The starting design was an 83-residue minibinder set against an aspartate/glutamate/uridylate kinase domain-containing protein from Methyloceanibacter.

Target sequence: MNAPLPTSASRRHASAARPAVVKLGGSVVRAGTLNGWLDVIADAQRPIVLVPGGGALADEVRDCQRQLGFGDVTAHRMALLAMDQLAWAIAGMRPGYEVGTAVEDLCATLQRGLIAVWAPPRWSRTGRISKRRGG

Starting binder sequence: SEEEEAAEKQAELLEKLREVLAEGDGPGRFRIVILSDSKDVKEDREEVLEVLAVLYFGPDAEDPEEIDFSGLDVNVIIINMAQ

The two are predicted to dock like this:
């Protein structure tokens, strides 16, 4: 089955260009270069789903793990939350970036010609992490 | 100077991303661009596979580790941030 977004009934971006998924590795965020990357992404004339890294927030999880002694499963869950926090930070920094927590949100954002920032509930190696209890 | 070299490297990386996002597509349906340090590429790639699983198979997608992405209509490009 092909990806559900975008559809042929959608806007010019969705009908003319294939979507791109851009992953911002943690080193991008740490380097303090984020605005330049967001400028280039915003100027692209195509649908984009942005996947942020955890950056400094995820580094803090590692520090907390070393200090408090919780296991890797807990640390992984916290790192996923750190990525979501940076997603919200990006949307707060820039018009034209919207956080999506479900596939339908991403589709709607892309159809409006905006950049969809990925922050859905995630499954992990520790098994199925349930979605936030109906939100 | 090291500061000048870093700024030039950053400008090159930004231009590379601009070019990749502007290209006409190759065979893939999704273009995947990973901005990563070379030592982090594996982890960054796995996180993108989770996104692809949801985009291709919906929110009920099976475990991404069990999905064979080699036959999917994607084009993966890695922009190496090392150095």
């Amino acid at each position: 089955m092909n990806a559900p977004l975008p559809t042929s009934a959608s806007r010019r971006h969705a009908s003319a260009a294939r979507p791109a998924v851009v992953k911002l590795g943690g080193s991008v965020v740490r380097a303090g270069t984020l605005n330049g990357w967001l400028d280039v992404i915003a100027d692209a004339q195509r649908p984009i789903v942005l996947v942020p890294g955890g950056g400094a927030l995820a580094d803090e999880v590692r520090d907390c793990q070393r200090q408090l002694g919780f296991g890797d499963v807990t640390a992984h869950r916290m790192a996923l939350l750190a990525m979501d926090q940076l997603a919200w930070a990006i949307a707060g920094m820039r018009p034209g970036y919207e956080v999506g927590t479900a596939v339908e949100d991403l589709c709607a954002t892309l159809q409006r010609g905006l950049i969809a920032v990925w922050a859905p509930p995630r499954w992990s190696r520790t098994g199925r992490i349930s979605k936030r209890r109906g939100g | 100077s090291e500061e000048e070299e870093a700024a030039e490297k950053q400008a090159e990386l930004l231009e590379k991303l601009r070019e990749v996002l502007a290209e006409g597509d190759g065979p893939g349906r999704f273009r995947i661009v990973i901005l990563s340090d070379s030592k982090d590429v594996k982890e960054d790639r796995e996180e993108v596979l989770e996104v692809l699983a949801v985009l291709y198979f919906g929110p009920d997608a099976e475990d991404p580790e069990e999905i064979d992405f080699s036959g999917l209509d994607v084009n993966v490009i890695i922009i190496n941030m090392a150095q």

The binder's first strand paired with the target's strand through backbone hydrogen bonds, from R31, V33 and L35 to target V21, K23 and G25. Its first helix laid Q10, L13, L14, L17, R18 and L21 over a largely nonpolar target surface that included W37, V40 and I41. Its second helix placed D44, E47 and V48 around target K23, and V51 and V54 against target W118. All structures and effects on binding were computed by structure prediction, and none was measured. Each step made substitutions in the parent sequence, meaning the best binder up to that point, and was compared with it.

In step 1, R29->Q/V54->K improved predicted binding. On the second helix, K54 kept the valine's contact with target W118 and also reached target V103, plausibly because lysine's long hydrocarbon stem can cover nonpolar surface while its charge stays exposed. Loop position 29 only grazed target R18 before and after, although glutamine removed a positive charge near that arginine. Either substitution could have contributed, and both entered the parent sequence.

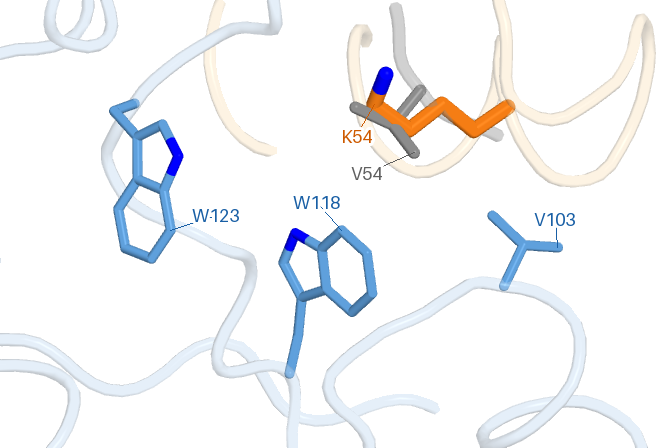
Close-up of V54->K with target V103, W118 and W123, with the old side chain in gray, the new one in orange and target residues in blue. The close-ups each come from a single predicted structure, whose polar contacts are dashed; the discussion ignores those that don't recur across predictions.

Step 2, F30->Y/V33->I, left predicted binding about the same. Both substitutions were conservative changes in the first strand. Y30 lay against target R18 as phenylalanine had, and I33 preserved the backbone bonds to target V21 and K23 and the contact with V22. The added hydroxyl and methyl groups found no new partners, and the parent sequence was retained.

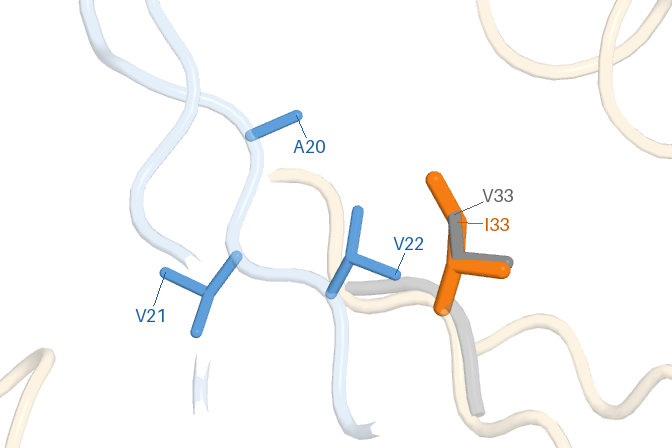
Close-up of V33->I with target A20, V21 and V22.

D37->L/Y56->F, in step 3, ranked far worse and was discarded. Loop residue 37 still touched target S27, but leucine cannot hydrogen-bond to a serine as aspartate can. Position 56 had no steady target contact in either form. The binder shifted, and D44 and V48 lost their packing against target K23 and V21. The small local changes did not readily explain so large a decline.

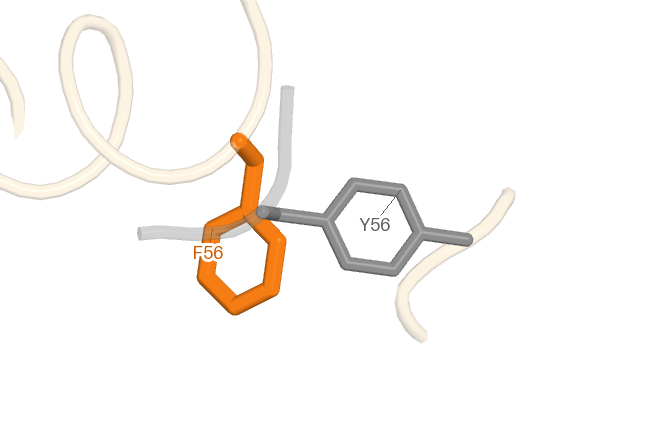
Close-up of Y56->F, with the old binder laid onto the new pose and no target residue near enough to be drawn.

Step 4 introduced I34->N/L35->S/V51->E, and predicted affinity decreased sharply. Strand residues 34 and 35 both lost steady contact with the target, including L35's backbone bonds to target K23 and G25 and its packing on L24 and W37. E51 traded target W118 for a salt bridge to K23 in a different pose. Making these nonpolar positions polar probably undermined the center of the interface, and the variant was dropped.

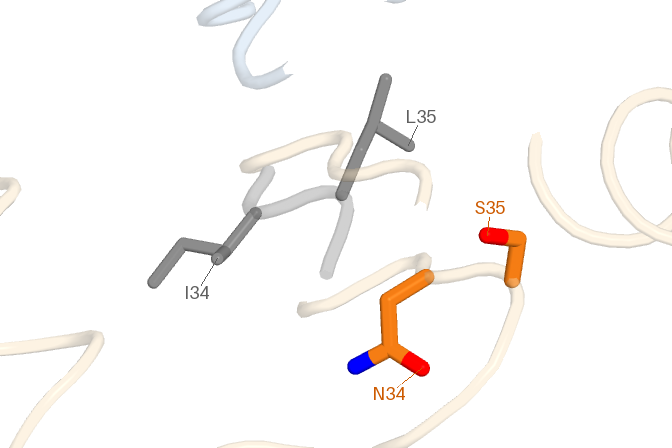
Close-up of L35->S and I34->N, with the old binder laid onto the new pose and no target residue near enough to be drawn.

With Y56->W/P64->G in step 5, predicted binding was essentially unchanged. Neither original residue had a steady partner. In a shifted pose, the larger W56 reached target L5, and G64 brushed target R133 from its loop. These peripheral contacts apparently added little, so the parent sequence stood.

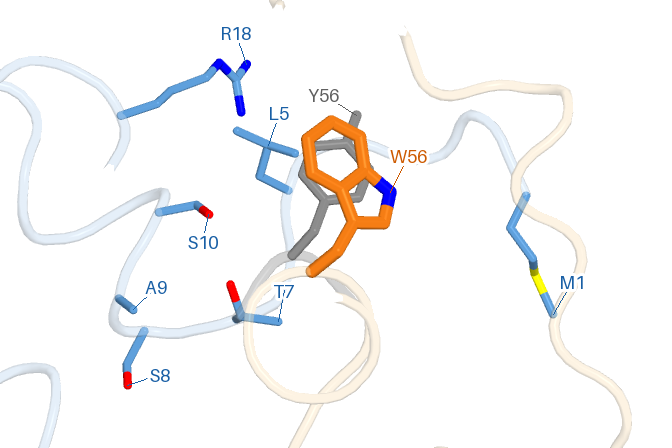
Close-up of Y56->W with target M1, L5, T7, S8, A9, S10 and R18.

The step 6 variant, L13->A/R31->P, was inferior by the score and was set aside. A13 still touched target W37, though a methyl group presumably covered less of the ring than leucine had. P31 kept a backbone bond to target V21 and the contact with A20, and it removed a like charge near target R46. Any relief may have been outweighed by the smaller helix residue or by proline's poor fit to a strand.

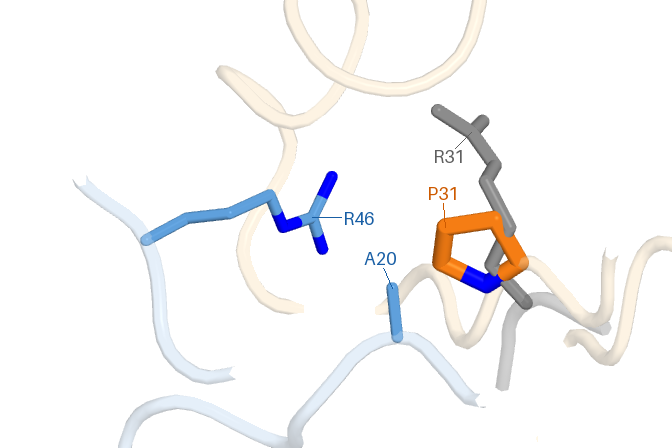
Close-up of R31->P with target A20 and R46.

In step 7, R18->Q/L55->P ranked much worse and was rejected. Q18 only skimmed target V40, against which the arginine had rested. L55 had lightly touched a nonpolar patch including target V21, V49 and V103, whereas P55 met target W118 in a shifted pose. Proline lacks the backbone hydrogen that a helix needs, and distortion of the second helix could explain why D44 also lost its packing on target K23.

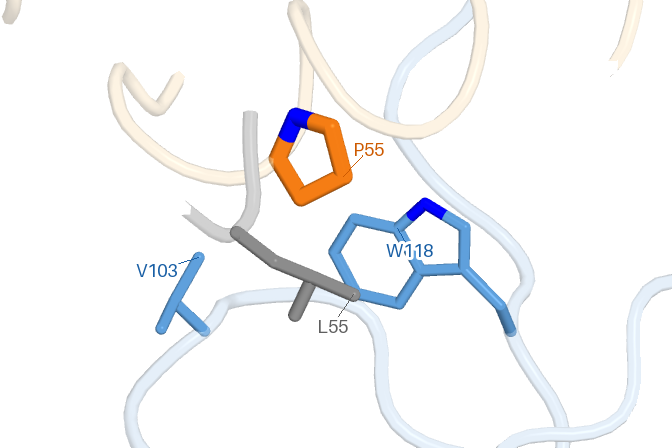
Close-up of L55->P with target V103 and W118, the old binder laid onto the new pose.

Predicted affinity increased in step 8 with R31->K/E47->D. K31 reproduced the arginine's contacts with target A20 and V21 and remained near the like charge of target R46. The shorter D47 kept the salt bridge to target K23 but gave up packing on target V51. The pose shifted, and the contacts offered no clear reason for the gain. Both substitutions were carried forward.

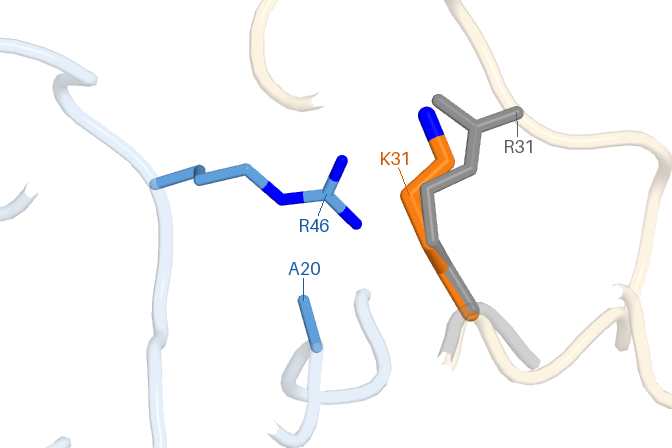
Close-up of R31->K with target A20 and R46.

Step 9 tested D37->N/V51->I, which ranked about level with the parent sequence and was not adopted. N37 lost the aspartate's hydrogen bond to target S27. I51 stayed on target W118 while exchanging target V21 for L106, suggesting that this pocket had room for a slightly larger nonpolar residue. Small gains and losses may have canceled.

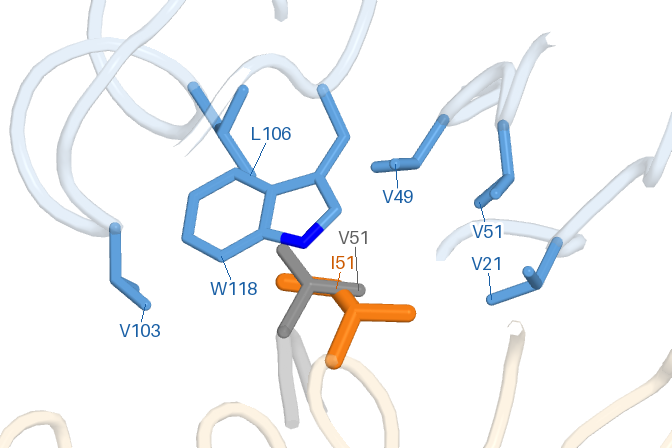
Close-up of V51->I with target V21, V49, V51, V103, L106 and W118.

L35->N/E65->Q, in step 10, was expected to hurt binding and was not kept. Loop position 65 had no steady contact before or after, which pointed to position 35 as the likelier cause. N35 lost the backbone bonds to target K23 and G25 and the packing on W37, and the binder shifted. As in step 4, the strand pairing appeared to depend on a nonpolar side chain anchoring it here.

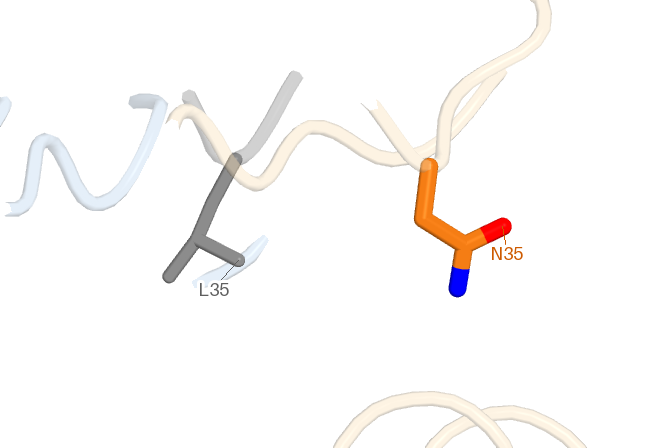
Close-up of L35->N, with the old binder laid onto the new pose and no target residue near enough to be drawn.

In step 11, D47->G/K54->M/L55->M reduced predicted binding. M54 kept the lysine's contacts with target V103 and W118, and M55 settled against target P19. G47 could not form the salt bridge to target K23, and the neighboring D44 lost its bridge to that lysine too. The lost charge pairing, together with glycine's tendency to loosen helices, was a plausible cause. The parent sequence remained in place.

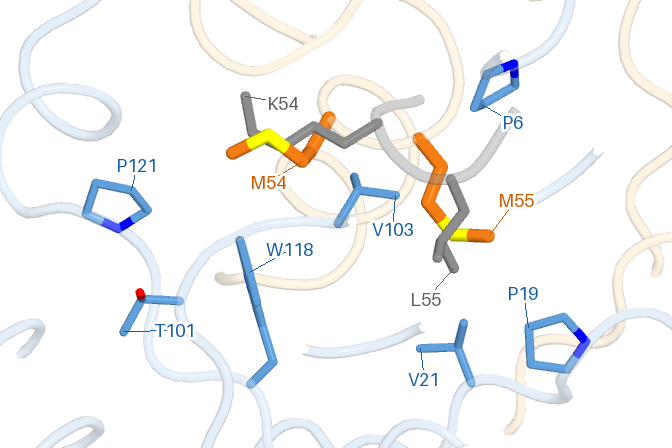
Close-up of K54->M and L55->M with target P6, P19, V21, T101, V103, W118 and P121.

The step 12 variant, L14->E/I32->L/E43->D, was superior by the score. On the first helix, E14 kept the leucine's contacts with target G36, W37 and V40, probably through its hydrocarbon stem. Strand residue L32 sat against target V21, which isoleucine had only grazed. On the second helix, binder D43 engaged target R133, a suitable neighbor for an acid, where glutamate had merely brushed target R132 and G134. Binder R18 also gained a salt bridge to the target's own D43. The contributions could not be separated, and all three substitutions joined the parent sequence.

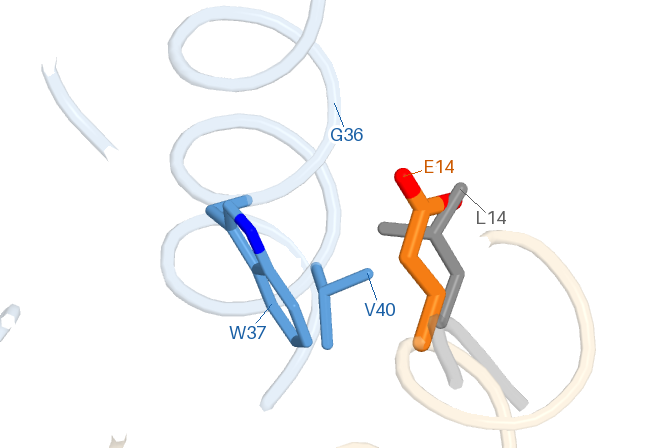
Close-up of L14->E with target G36, W37 and V40.

Step 13, E14->D/L32->V/D44->E, ranked worse and was abandoned. D14 hydrogen-bonded to target W37 instead of packing on it, and the smaller V32 barely reached target V21. The longer E44 bonded to the backbone of target G26 but lost the salt bridge to K23. Binder R18's bridge to target D43 also disappeared. Charge was conserved throughout, so side-chain length and shape seemed to matter.

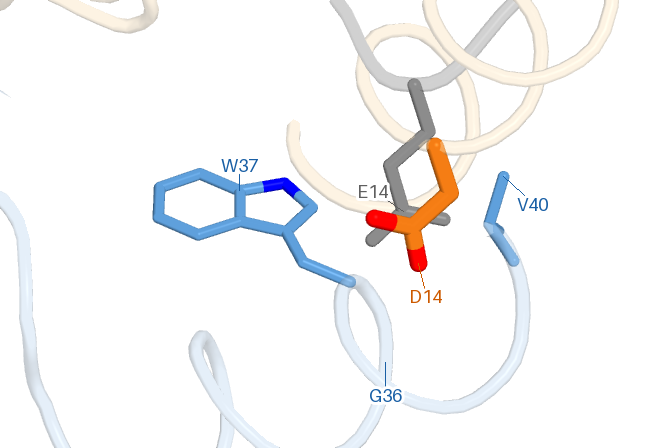
Close-up of E14->D with target G36, W37 and V40.

A large decrease in predicted affinity followed E14->S/V51->I/L55->N in step 14, and the variant was dropped. S14 was too short to do more than graze target W37 and V40. In a shifted pose, I51 lost the valine's contacts with target V21 and V49, and N55 moved from target V103 to W118. Because I51 had been tolerated in step 9, the small polar residues at 14 and 55 were the stronger suspects.

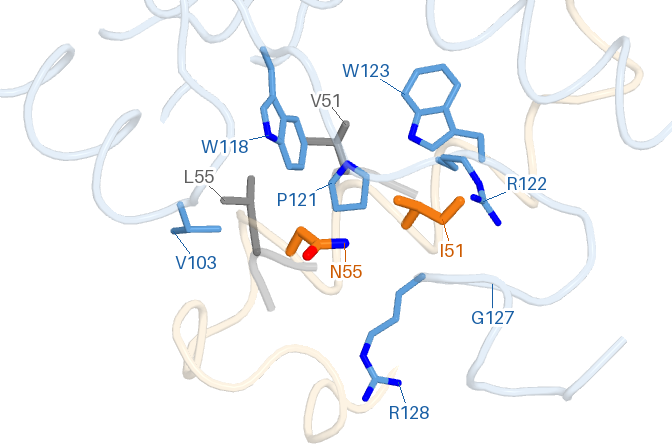
Close-up of V51->I and L55->N with target V103, W118, P121, R122, W123, G127 and R128, the old binder laid onto the new pose.

In step 15, F30->Q/D37->E/D47->G was inferior by the score and was not carried forward. Q30 replaced aromatic packing on target R18 with a hydrogen bond to the backbone of target P19. E37 still bonded to the side chain of target S27 but no longer to its backbone. G47 forfeited salt bridges to target K23 and R133, and the pose shifted. The result echoed step 11, though glycine was again not tested alone.

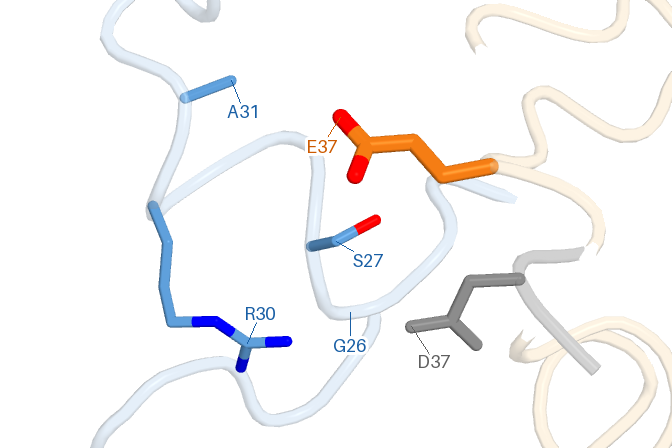
Close-up of D37->E with target G26, S27, R30 and A31.

Predicted binding was reduced by D47->Y/D63->W in step 16, leaving the parent sequence as it was. Y47 packed on target V51 and M83 and hydrogen-bonded to R122, but gave up the bridges to target K23 and R133. Loop residue W63 lost the aspartate's bridge to target R128 and found no steady partner. Aromatic bulk appeared to be a poor substitute for negative charge on this basic surface.

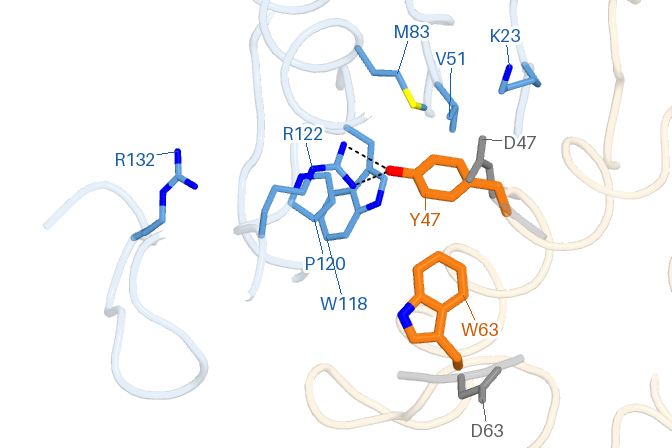
Close-up of D47->Y and D63->W with target K23, V51, M83, W118, P120, R122 and R132.

V33->Y/L35->Q, in step 17, ranked far worse and was discarded. Both residues lost steady contact, including their backbone bonds along target V21, K23 and G25. The binder shifted so that its N75 and I77 paired with target V21 instead. Since isoleucine had been tolerated at 33, tyrosine may have been too bulky, while glutamine repeated the pattern of polar residues at 35.

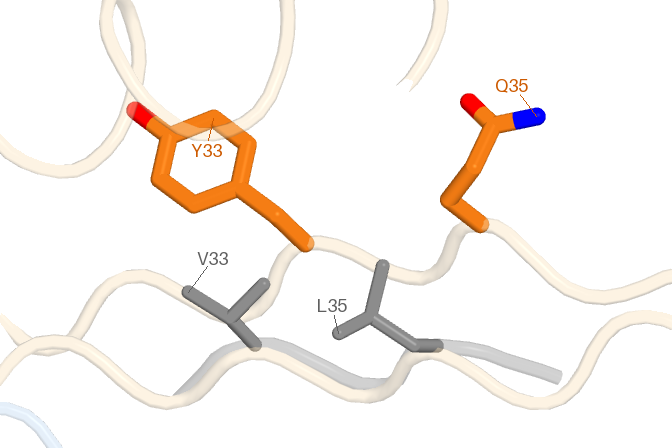
Close-up of L35->Q and V33->Y, with the old binder laid onto the new pose and no target residue near enough to be drawn.

Step 18, D43->L/E46->D, was expected to hurt binding severely and was rejected. L43 lost the contact with target R133, and the shorter D46 no longer brushed target R132. Binder D44 also lost its packing and salt bridge with target K23. Disturbing this acidic stretch may have loosened the second helix from its basic partners.

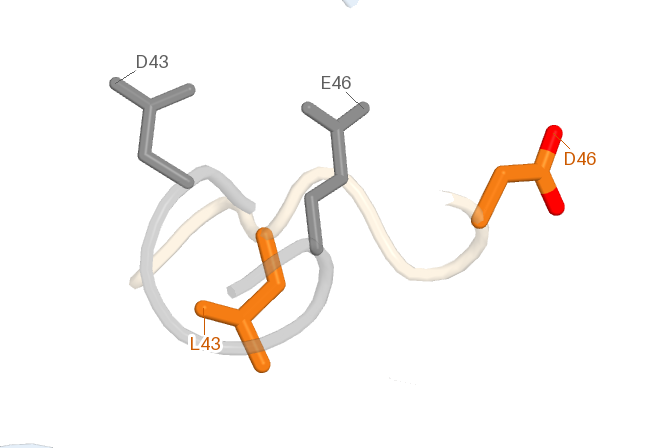
Close-up of D43->L and E46->D, with the old binder laid onto the new pose and no target residue near enough to be drawn.

The best design overall came from step 12 and carried L14->E/R29->Q/R31->K/I32->L/E43->D/E47->D/V54->K. It ranked far better than the starting design, and its interface was predicted with confidence.

Final binder sequence: SEEEEAAEKQAELEEKLREVLAEGDGPGQFKLVILSDSKDVKDDREDVLEVLAKLYFGPDAEDPEEIDFSGLDVNVIIINMAQ

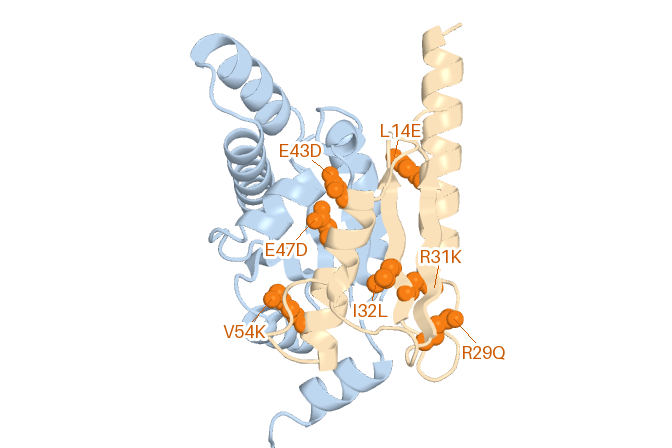
The whole final complex, with the target in pale blue, the binder in pale orange and the side chains that differ from the start as orange spheres.

Because substitutions were made in groups, preferences at single positions remained inferences. The predictions favored a binder strand paired along target V21 to G25, with leucine at 32, valine or isoleucine at 33, and leucine at 35 against target L24 and W37. On the first helix, they favored side chains long enough to cover target W37 and V40, such as L13, E14 and L17, with R18 reaching target D43. On the second helix, they favored aspartates at 43, 44 and 47 facing target K23 and R133, followed by compact nonpolar V51 and long-stemmed K54 on target W118, and L55 on target V103. The loop acids D37 and D63 complemented target S27 and R128. The predictions disfavored polar residues at 35, a bulky ring at 33, short side chains at 13 and 14, proline or glycine in the contacting strand and helix positions tested, and removal of the acids facing the target's basic patch.